# Editing a minibinder against a DUF1059 domain-containing protein

The target is a DUF1059 domain-containing protein from Propylenella binzhouense.

Target sequence: MAVRRRLPQKGCIGSENGPVRHANPTREADMKRIQCGQLVPGCTFKAQAETDEDVLLMEARHAREAHGIEVTPRFIDRAKTRITEVNPEGQQARG

Starting binder: MLRKFRRLLKSPRFRRIFERTAEKYPEIRRYMKKQGYKNAYEAALDAMENGSKKNKKLMSMVMVLLIQAKLNQ

Predicted structure:
């Protein structure tokens, strides 16, 4: 019998640190970030991209695949309120 | 910014999925009709060209439909 491995809790995909996916920024322009844990407590998934649209698509796909959440206009509207701006230095560009 | 979605909407297959998605959201469909668009595709094209400057509500609704259509592809 093989030793049982820990299963991912809460259905988050990937490592416990949560993958950050970058669209290659053309400058030191602000990036957009969403943290799934603000929508689904305990999740460590994070998405980052140059645009709100890309971040929202990444989060919506993750939420359906990892959490079985129905992706509705209401869910997308909630996710939009959680998008933050960050620069490549990891600080929020607008406080 | 919306380059990927513009490319997707050029596909007749994705456009049909997008229109079917819009039919599932009568409040969005009604708003687009009120704004003078014949269908969701026309609204999306206009929003992508002018929407964030001219009609942020339209752009948000188009974005919801685009995300939903992509997830249902």
């Amino acid at each position: 019998m093989a030793v049982r491995r820990r299963l991912p809790q809460k259905g988050c995909i990937g490592s416990e640190n949560g993958p950050v996916r970058h669209a290659n920024p053309t400058r030191e322009a602000d990036m957009k970030r969403i943290q799934c844990g603000q929508l689904v407590p305990g999740c460590t998934f994070k998405a980052q991209a140059e645009t709100d649209e890309d971040v929202l698509l990444m989060e919506a796909r993750h939420a359906r695949e990892a959490h079985g959440i129905e992706v509705t206009p209401r869910f997308i509207d909630r996710a939009k309120t959680r998008i933050t701006e960050v620069n490549p230095e990891g600080q929020q560009a607008r406080g | 910014m919306l380059r990927k979605f513009r490319r997707l909407l050029k596909s007749p297959r994705f456009r049909r999925i997008f229109e079917r998605t819009a039919e599932k959201y009568p409040e969005i469909r009604r708003y687009m009709k009120k704004q003078g668009y014949k269908n969701a595709y026309e609204a999306a094209l206009d929003a992508m060209e002018n929407g964030s400057k001219k009609n942020k509500k339209l752009m948000s609704m188009v974005m919801v439909l685009l995300i939903q259509a992509k997830l249902n592809q």

All structures and binding outcomes here are computed predictions, with no affinity measurements behind them.

## Step 1

What does alanine in place of Leu2, in the binder's first helix, do?

Prediction: Predicted affinity is about the same, and the starting design remains the current lead. Leu2 only grazes target Glu53, and alanine likewise grazes target Thr51 and Asp54, suggesting that this position contributes little.

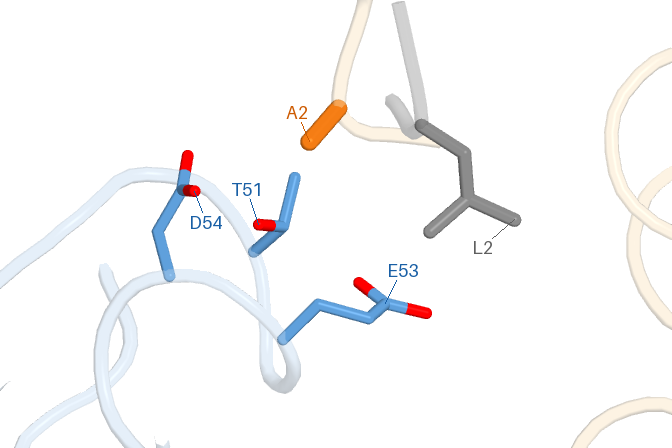
Alanine (orange) in place of binder Leu2 (gray), with target Thr51, Glu53 and Asp54 (blue). These views use one predicted model apiece and draw its polar contacts as dashes; the discussion ignores those that don't recur across predictions.

## Step 2

How does the binder fare with arginine in place of Val64 and glutamine in place of Ile67, both in helix 5?

Prediction: It underperforms severely in silico. Val64 rests against target Pro73 and Ile76, and Ile67 against target Leu56, Leu57 and Ile76, whereas the variant cannot be placed reliably. This hydrophobic patch probably suits the polar pair poorly, though neither edit is tested alone.

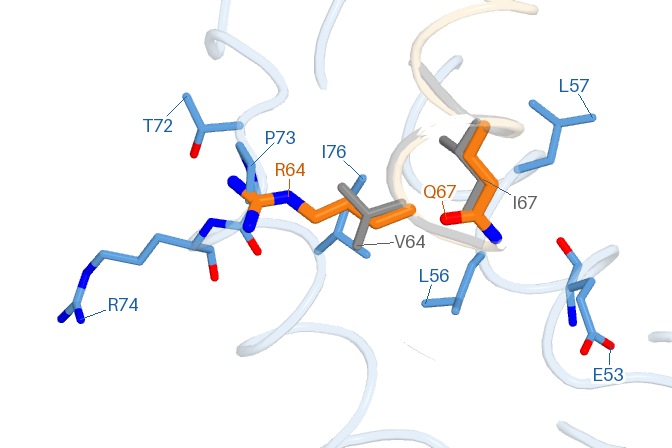
Arginine and glutamine in place of binder Val64 and Ile67, overlaid on the earlier pose near target Leu56, Leu57, Pro73 and Ile76.

## Step 3

What follows from phenylalanine in place of binder Met1, tryptophan in place of Tyr25 and glutamine in place of Asn72?

Prediction: The variant roughly ties the current lead by the score and is set aside. In the binder's loops, residue 1 trades target Thr51 for Glu53, while residue 25 keeps target Pro73 and adds Thr72. Binder residue 72 still only brushes target Arg64.

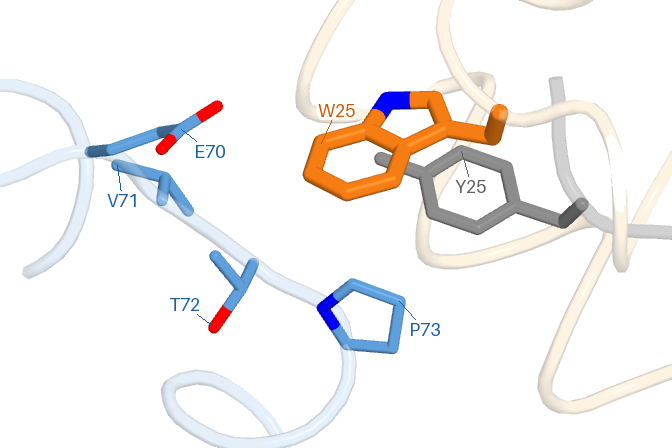
Tryptophan in place of binder Tyr25, with target Glu70, Val71, Thr72 and Pro73.

## Step 4

What if the binder's helix 5 carries aspartate in place of Ser60 and threonine in place of Ile67?

Prediction: The pair is predicted to weaken binding. No dependable pose emerges, but either edit could be responsible: threonine offers the target's leucines less hydrocarbon than isoleucine does, and aspartate may be repelled by target Asp77.

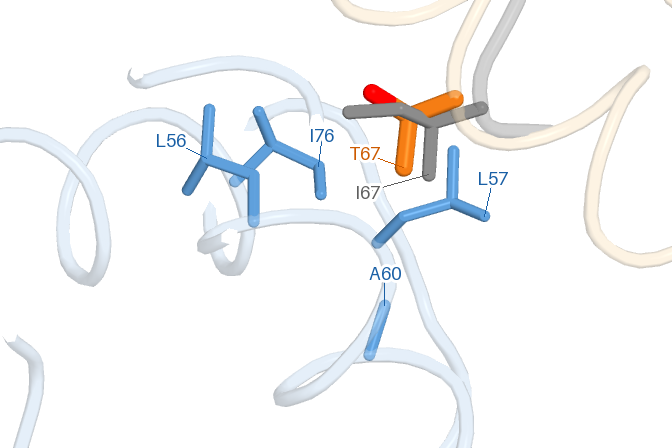
Threonine in place of binder Ile67, with target Leu56, Leu57, Ala60 and Ile76.

## Step 5

How do glutamine in place of binder Val64 and aspartate in place of Asn72 compare with the current lead?

Prediction: Predicted affinity hardly moves, and neither edit is kept. Glutamine retains valine's contacts with target Pro73 and Ile76, adds Thr72 and hydrogen-bonds to the Val71 backbone. Aspartate forms a salt bridge with target Arg64. The cost of stripping water from these polar groups may offset their new bonds.

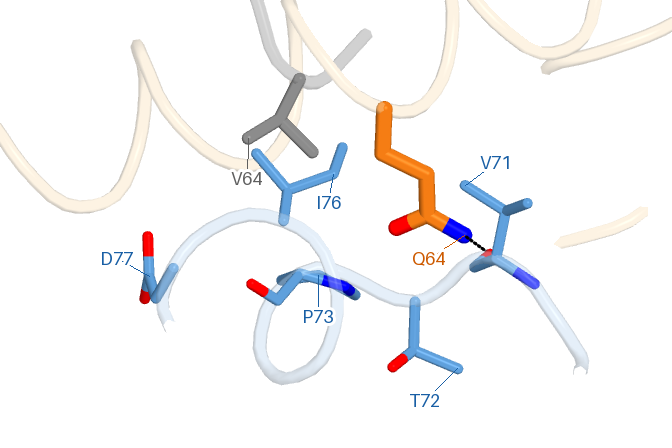
Glutamine in place of binder Val64, with target Val71, Thr72, Pro73 and Ile76.

## Step 6

What is the effect of tyrosine in place of Leu66, in the binder's helix 5?

Prediction: Predicted affinity is higher, and this variant becomes the current lead. Neither side chain touches the target consistently, and binder Gln68 loses its packing against target Val71, so the contacts do not explain the gain.

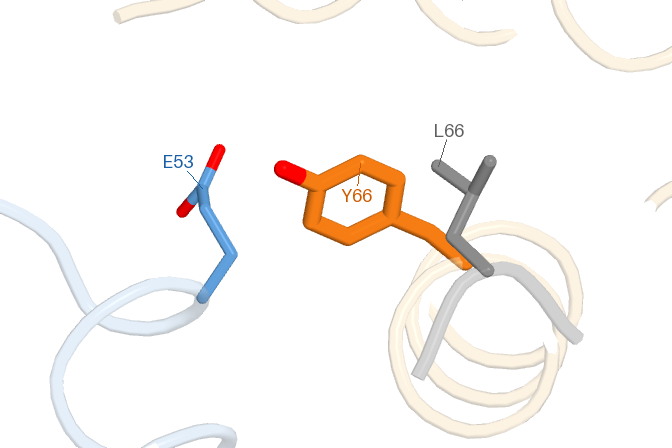
Tyrosine in place of binder Leu66, with target Glu53.

## Step 7

With Tyr66 carried forward, what does asparagine in place of binder Leu2 do?

Prediction: The designs perform about equally in silico, so leucine stays. Both side chains merely skim target Glu53. A new backbone hydrogen bond from binder Leu71 to target Arg64 brings no evident benefit.

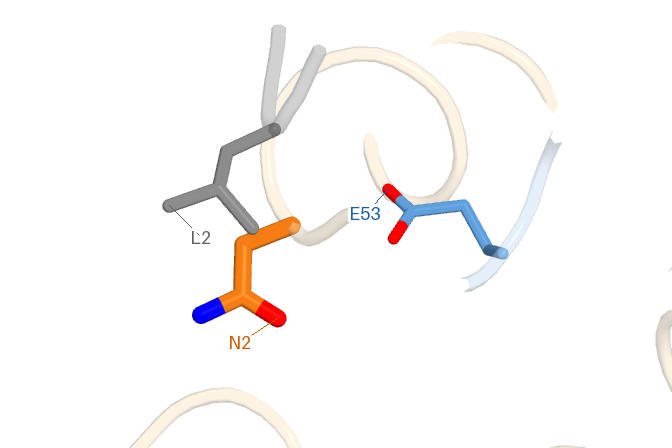
Asparagine in place of binder Leu2, with target Glu53.

## Step 8

Suppose the binder's helix 5 takes lysine in place of Met63 and tryptophan in place of Gln68. What happens?

Prediction: The variant is inferior by the score. Lysine keeps methionine's contact with target Glu53 and adds a salt bridge. Where glutamine only brushes target Val71, tryptophan hydrogen-bonds to its backbone and lies against Val71, Thr72, Pro73 and Ile76. These richer contacts leave the decline unexplained.

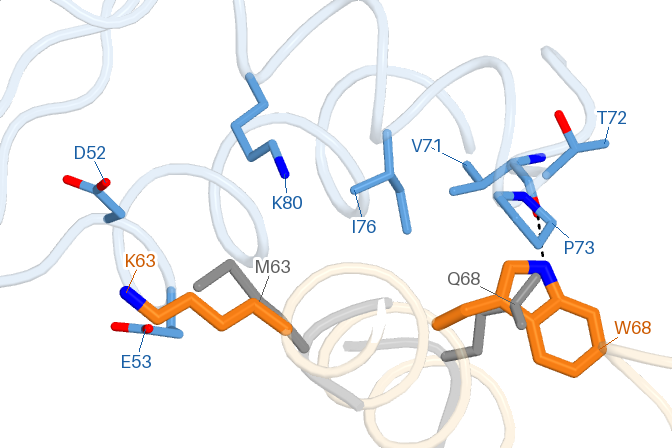
Lysine and tryptophan in place of binder Met63 and Gln68, with target Glu53, Val71, Thr72, Pro73 and Ile76.

## Step 9

What comes of asparagine in place of binder Met63, leucine in place of Val64 and aspartate in place of Leu71?

Prediction: Predicted affinity is far lower. In the current lead, Leu71 nestles against target Leu57, Arg61 and Arg64, but the variant's placement is uncertain. Although aspartate might seem a match for arginines, their hydrocarbon stems may prefer leucine. The other two edits could also contribute.

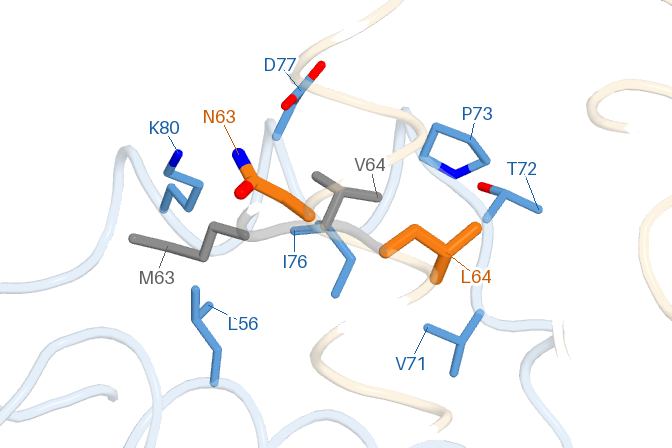
Asparagine and leucine in place of binder Met63 and Val64, with target Leu56, Val71, Pro73 and Ile76.

## Step 10

How does the binder respond to arginine in place of Lys4, lysine in place of Ser60 and asparagine in place of Gln68?

Prediction: It outperforms the current lead in silico, and all three edits are kept. Arg4 forms a salt bridge with target Asp54, where Lys4 has no lasting contact. Lys60 turns serine's glancing contact with target Asp77 into packing and a salt bridge, and Asn68 hydrogen-bonds to the target's Val71 backbone. Matching the target's acidic residues plausibly helps, though this step cannot apportion the credit.

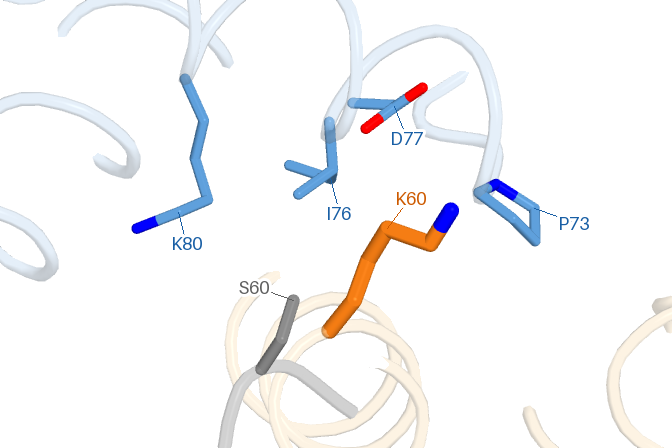
Lysine in place of binder Ser60, with target Pro73, Ile76, Asp77 and Lys80.

## Step 11

What about phenylalanine in place of Met32, in the binder's helix 3, together with alanine in place of Val64?

Prediction: The pair is predicted to strengthen binding and joins the current lead. Binder residue 32 has no stable target contact in either form. Valine touches target Thr72, Pro73 and Ile76, and alanine only Pro73. Meanwhile, target Glu53 gains a salt bridge with binder Arg4 and a hydrogen bond with binder Tyr66, as binder Lys24 and Tyr25 lose bonds to target Glu70 and Val71. The binder may be settling toward Glu53, through either edit or both.

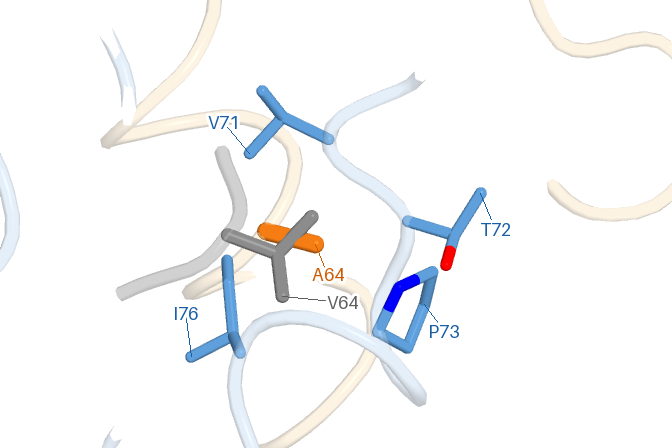
Alanine in place of binder Val64, with target Val71, Thr72, Pro73 and Ile76.

## Step 12

What results from leucine in place of binder Met61 and asparagine in place of Leu71?

Prediction: This design is far inferior by the score. Binder residue 61 loses a faint contact with target Pro73. Leu71's packing against target Ala60, Arg61 and Arg64 gives way to hydrogen bonds involving backbone atoms. The binder also shifts, and its Arg4 and Tyr66 lose their bonds to target Glu53. As in step 9, removing Leu71 is a likely but unisolated cause.

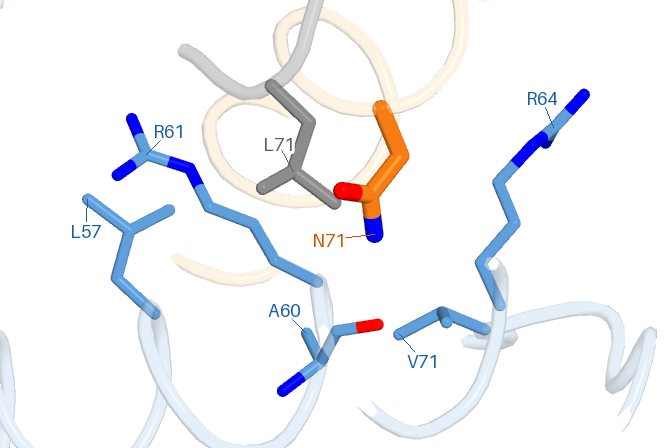
Asparagine in place of binder Leu71, with target Leu57, Ala60, Arg61 and Arg64.

## Step 13

Where do tyrosine in place of binder Ile28 and aspartate in place of Asn55 leave the design?

Prediction: It is superior by the score and becomes the current lead. From helix 3, tyrosine lies against target Pro73, which isoleucine scarcely reaches. Aromatic rings often pair well with proline, which may explain the gain. Binder loop residue 55 has no persistent target contact either way, but could act indirectly.

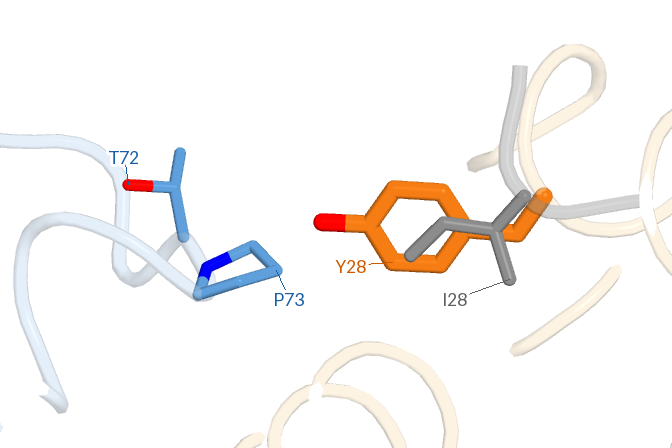
Tyrosine in place of binder Ile28, with target Thr72 and Pro73.

## Step 14

What does valine in place of Ala47, in the binder's helix 4, do?

Prediction: This edit is predicted to weaken binding greatly. Ala47 makes no sustained target contact, yet the variant lacks a trustworthy pose. The bulkier, branched valine may disturb the helix or the binder's internal packing.

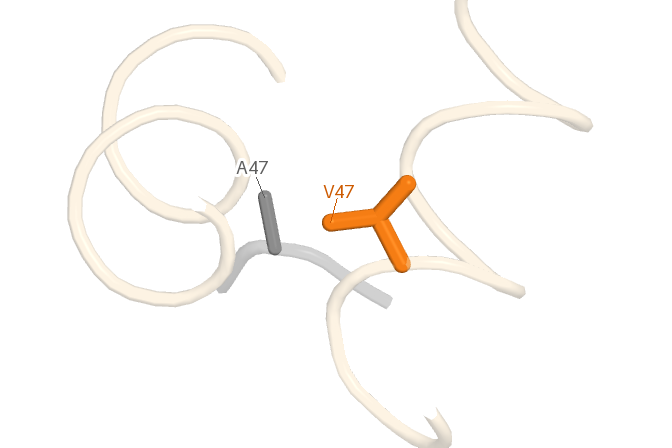
Valine in place of binder Ala47, overlaid on the earlier pose, with no target residue near enough to draw.

## Step 15

How does the binder do with tyrosine in place of Leu2 and proline in place of Lys56?

Prediction: It underperforms in silico. Neither original residue engages the target steadily, nor does proline, and tyrosine only grazes target Lys80. Proline might disturb helix 5, but the contacts give no explanation and tyrosine cannot be excluded.

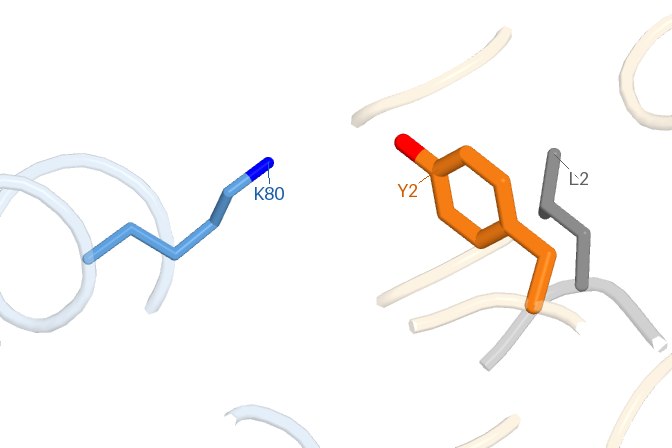
Tyrosine in place of binder Leu2, with target Lys80.

## Step 16

What happens with threonine in place of binder Lys60?

Prediction: Predicted affinity is much lower, so lysine stays. Threonine touches target Pro73, Ile76 and Asp77 and hydrogen-bonds to Asp77, but the salt bridge is gone. Because this edit stands alone, it suggests that lysine's charge and reach matter more here than added packing.

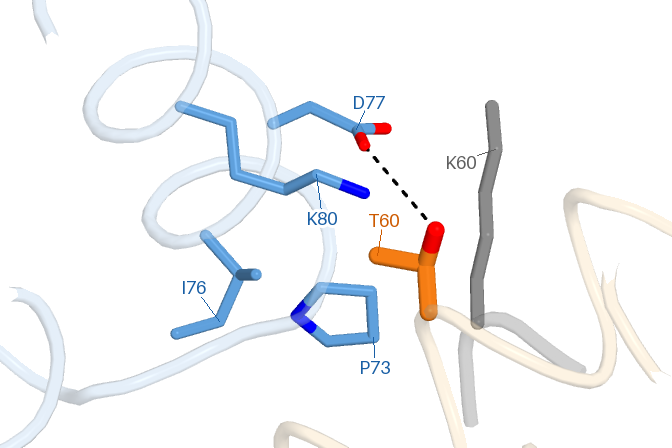
Threonine in place of binder Lys60, with target Pro73, Ile76, Asp77 and Lys80.

## What this target wants

The best design overall comes from step 13. It is far superior to the start by the score, and its interface is modelled with confidence.

Final binder: MLRRFRRLLKSPRFRRIFERTAEKYPEYRRYFKKQGYKNAYEAALDAMENGSKKDKKLMKMVMALYINAKLNQ

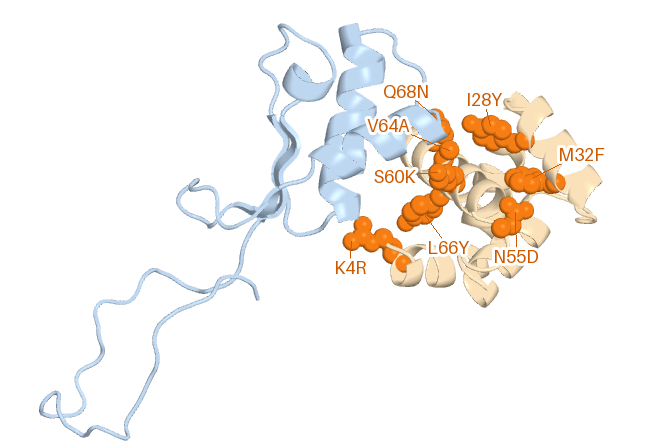
The final complex, with the target pale blue, the binder pale orange and side chains that differ from the start as orange spheres.

The predictions favor a hydrophobic face on the binder's helix 5: Ile67 against target Leu57, Val71 and Ile76, and Leu71 against target Ala60, Arg61 and Arg64. Binder Lys70 also leans on target Leu57, while the binder's small Ala64 and aromatic Tyr28 meet target Pro73.

Around this face, they favor positive charges opposite target acids, with binder Lys60 at Asp77 and binder Arg4 at Glu53 and Asp54. Binder Tyr66 and Asn68 supply hydrogen bonds to target Glu53 and the Val71 backbone, respectively. Of these choices, only Lys60 and Tyr66 are tested by single edits.

The predictions disfavor threonine at binder position 60, valine at 47, and combinations that make 67 or 71 polar. Extra contacts alone are no assurance of higher predicted affinity.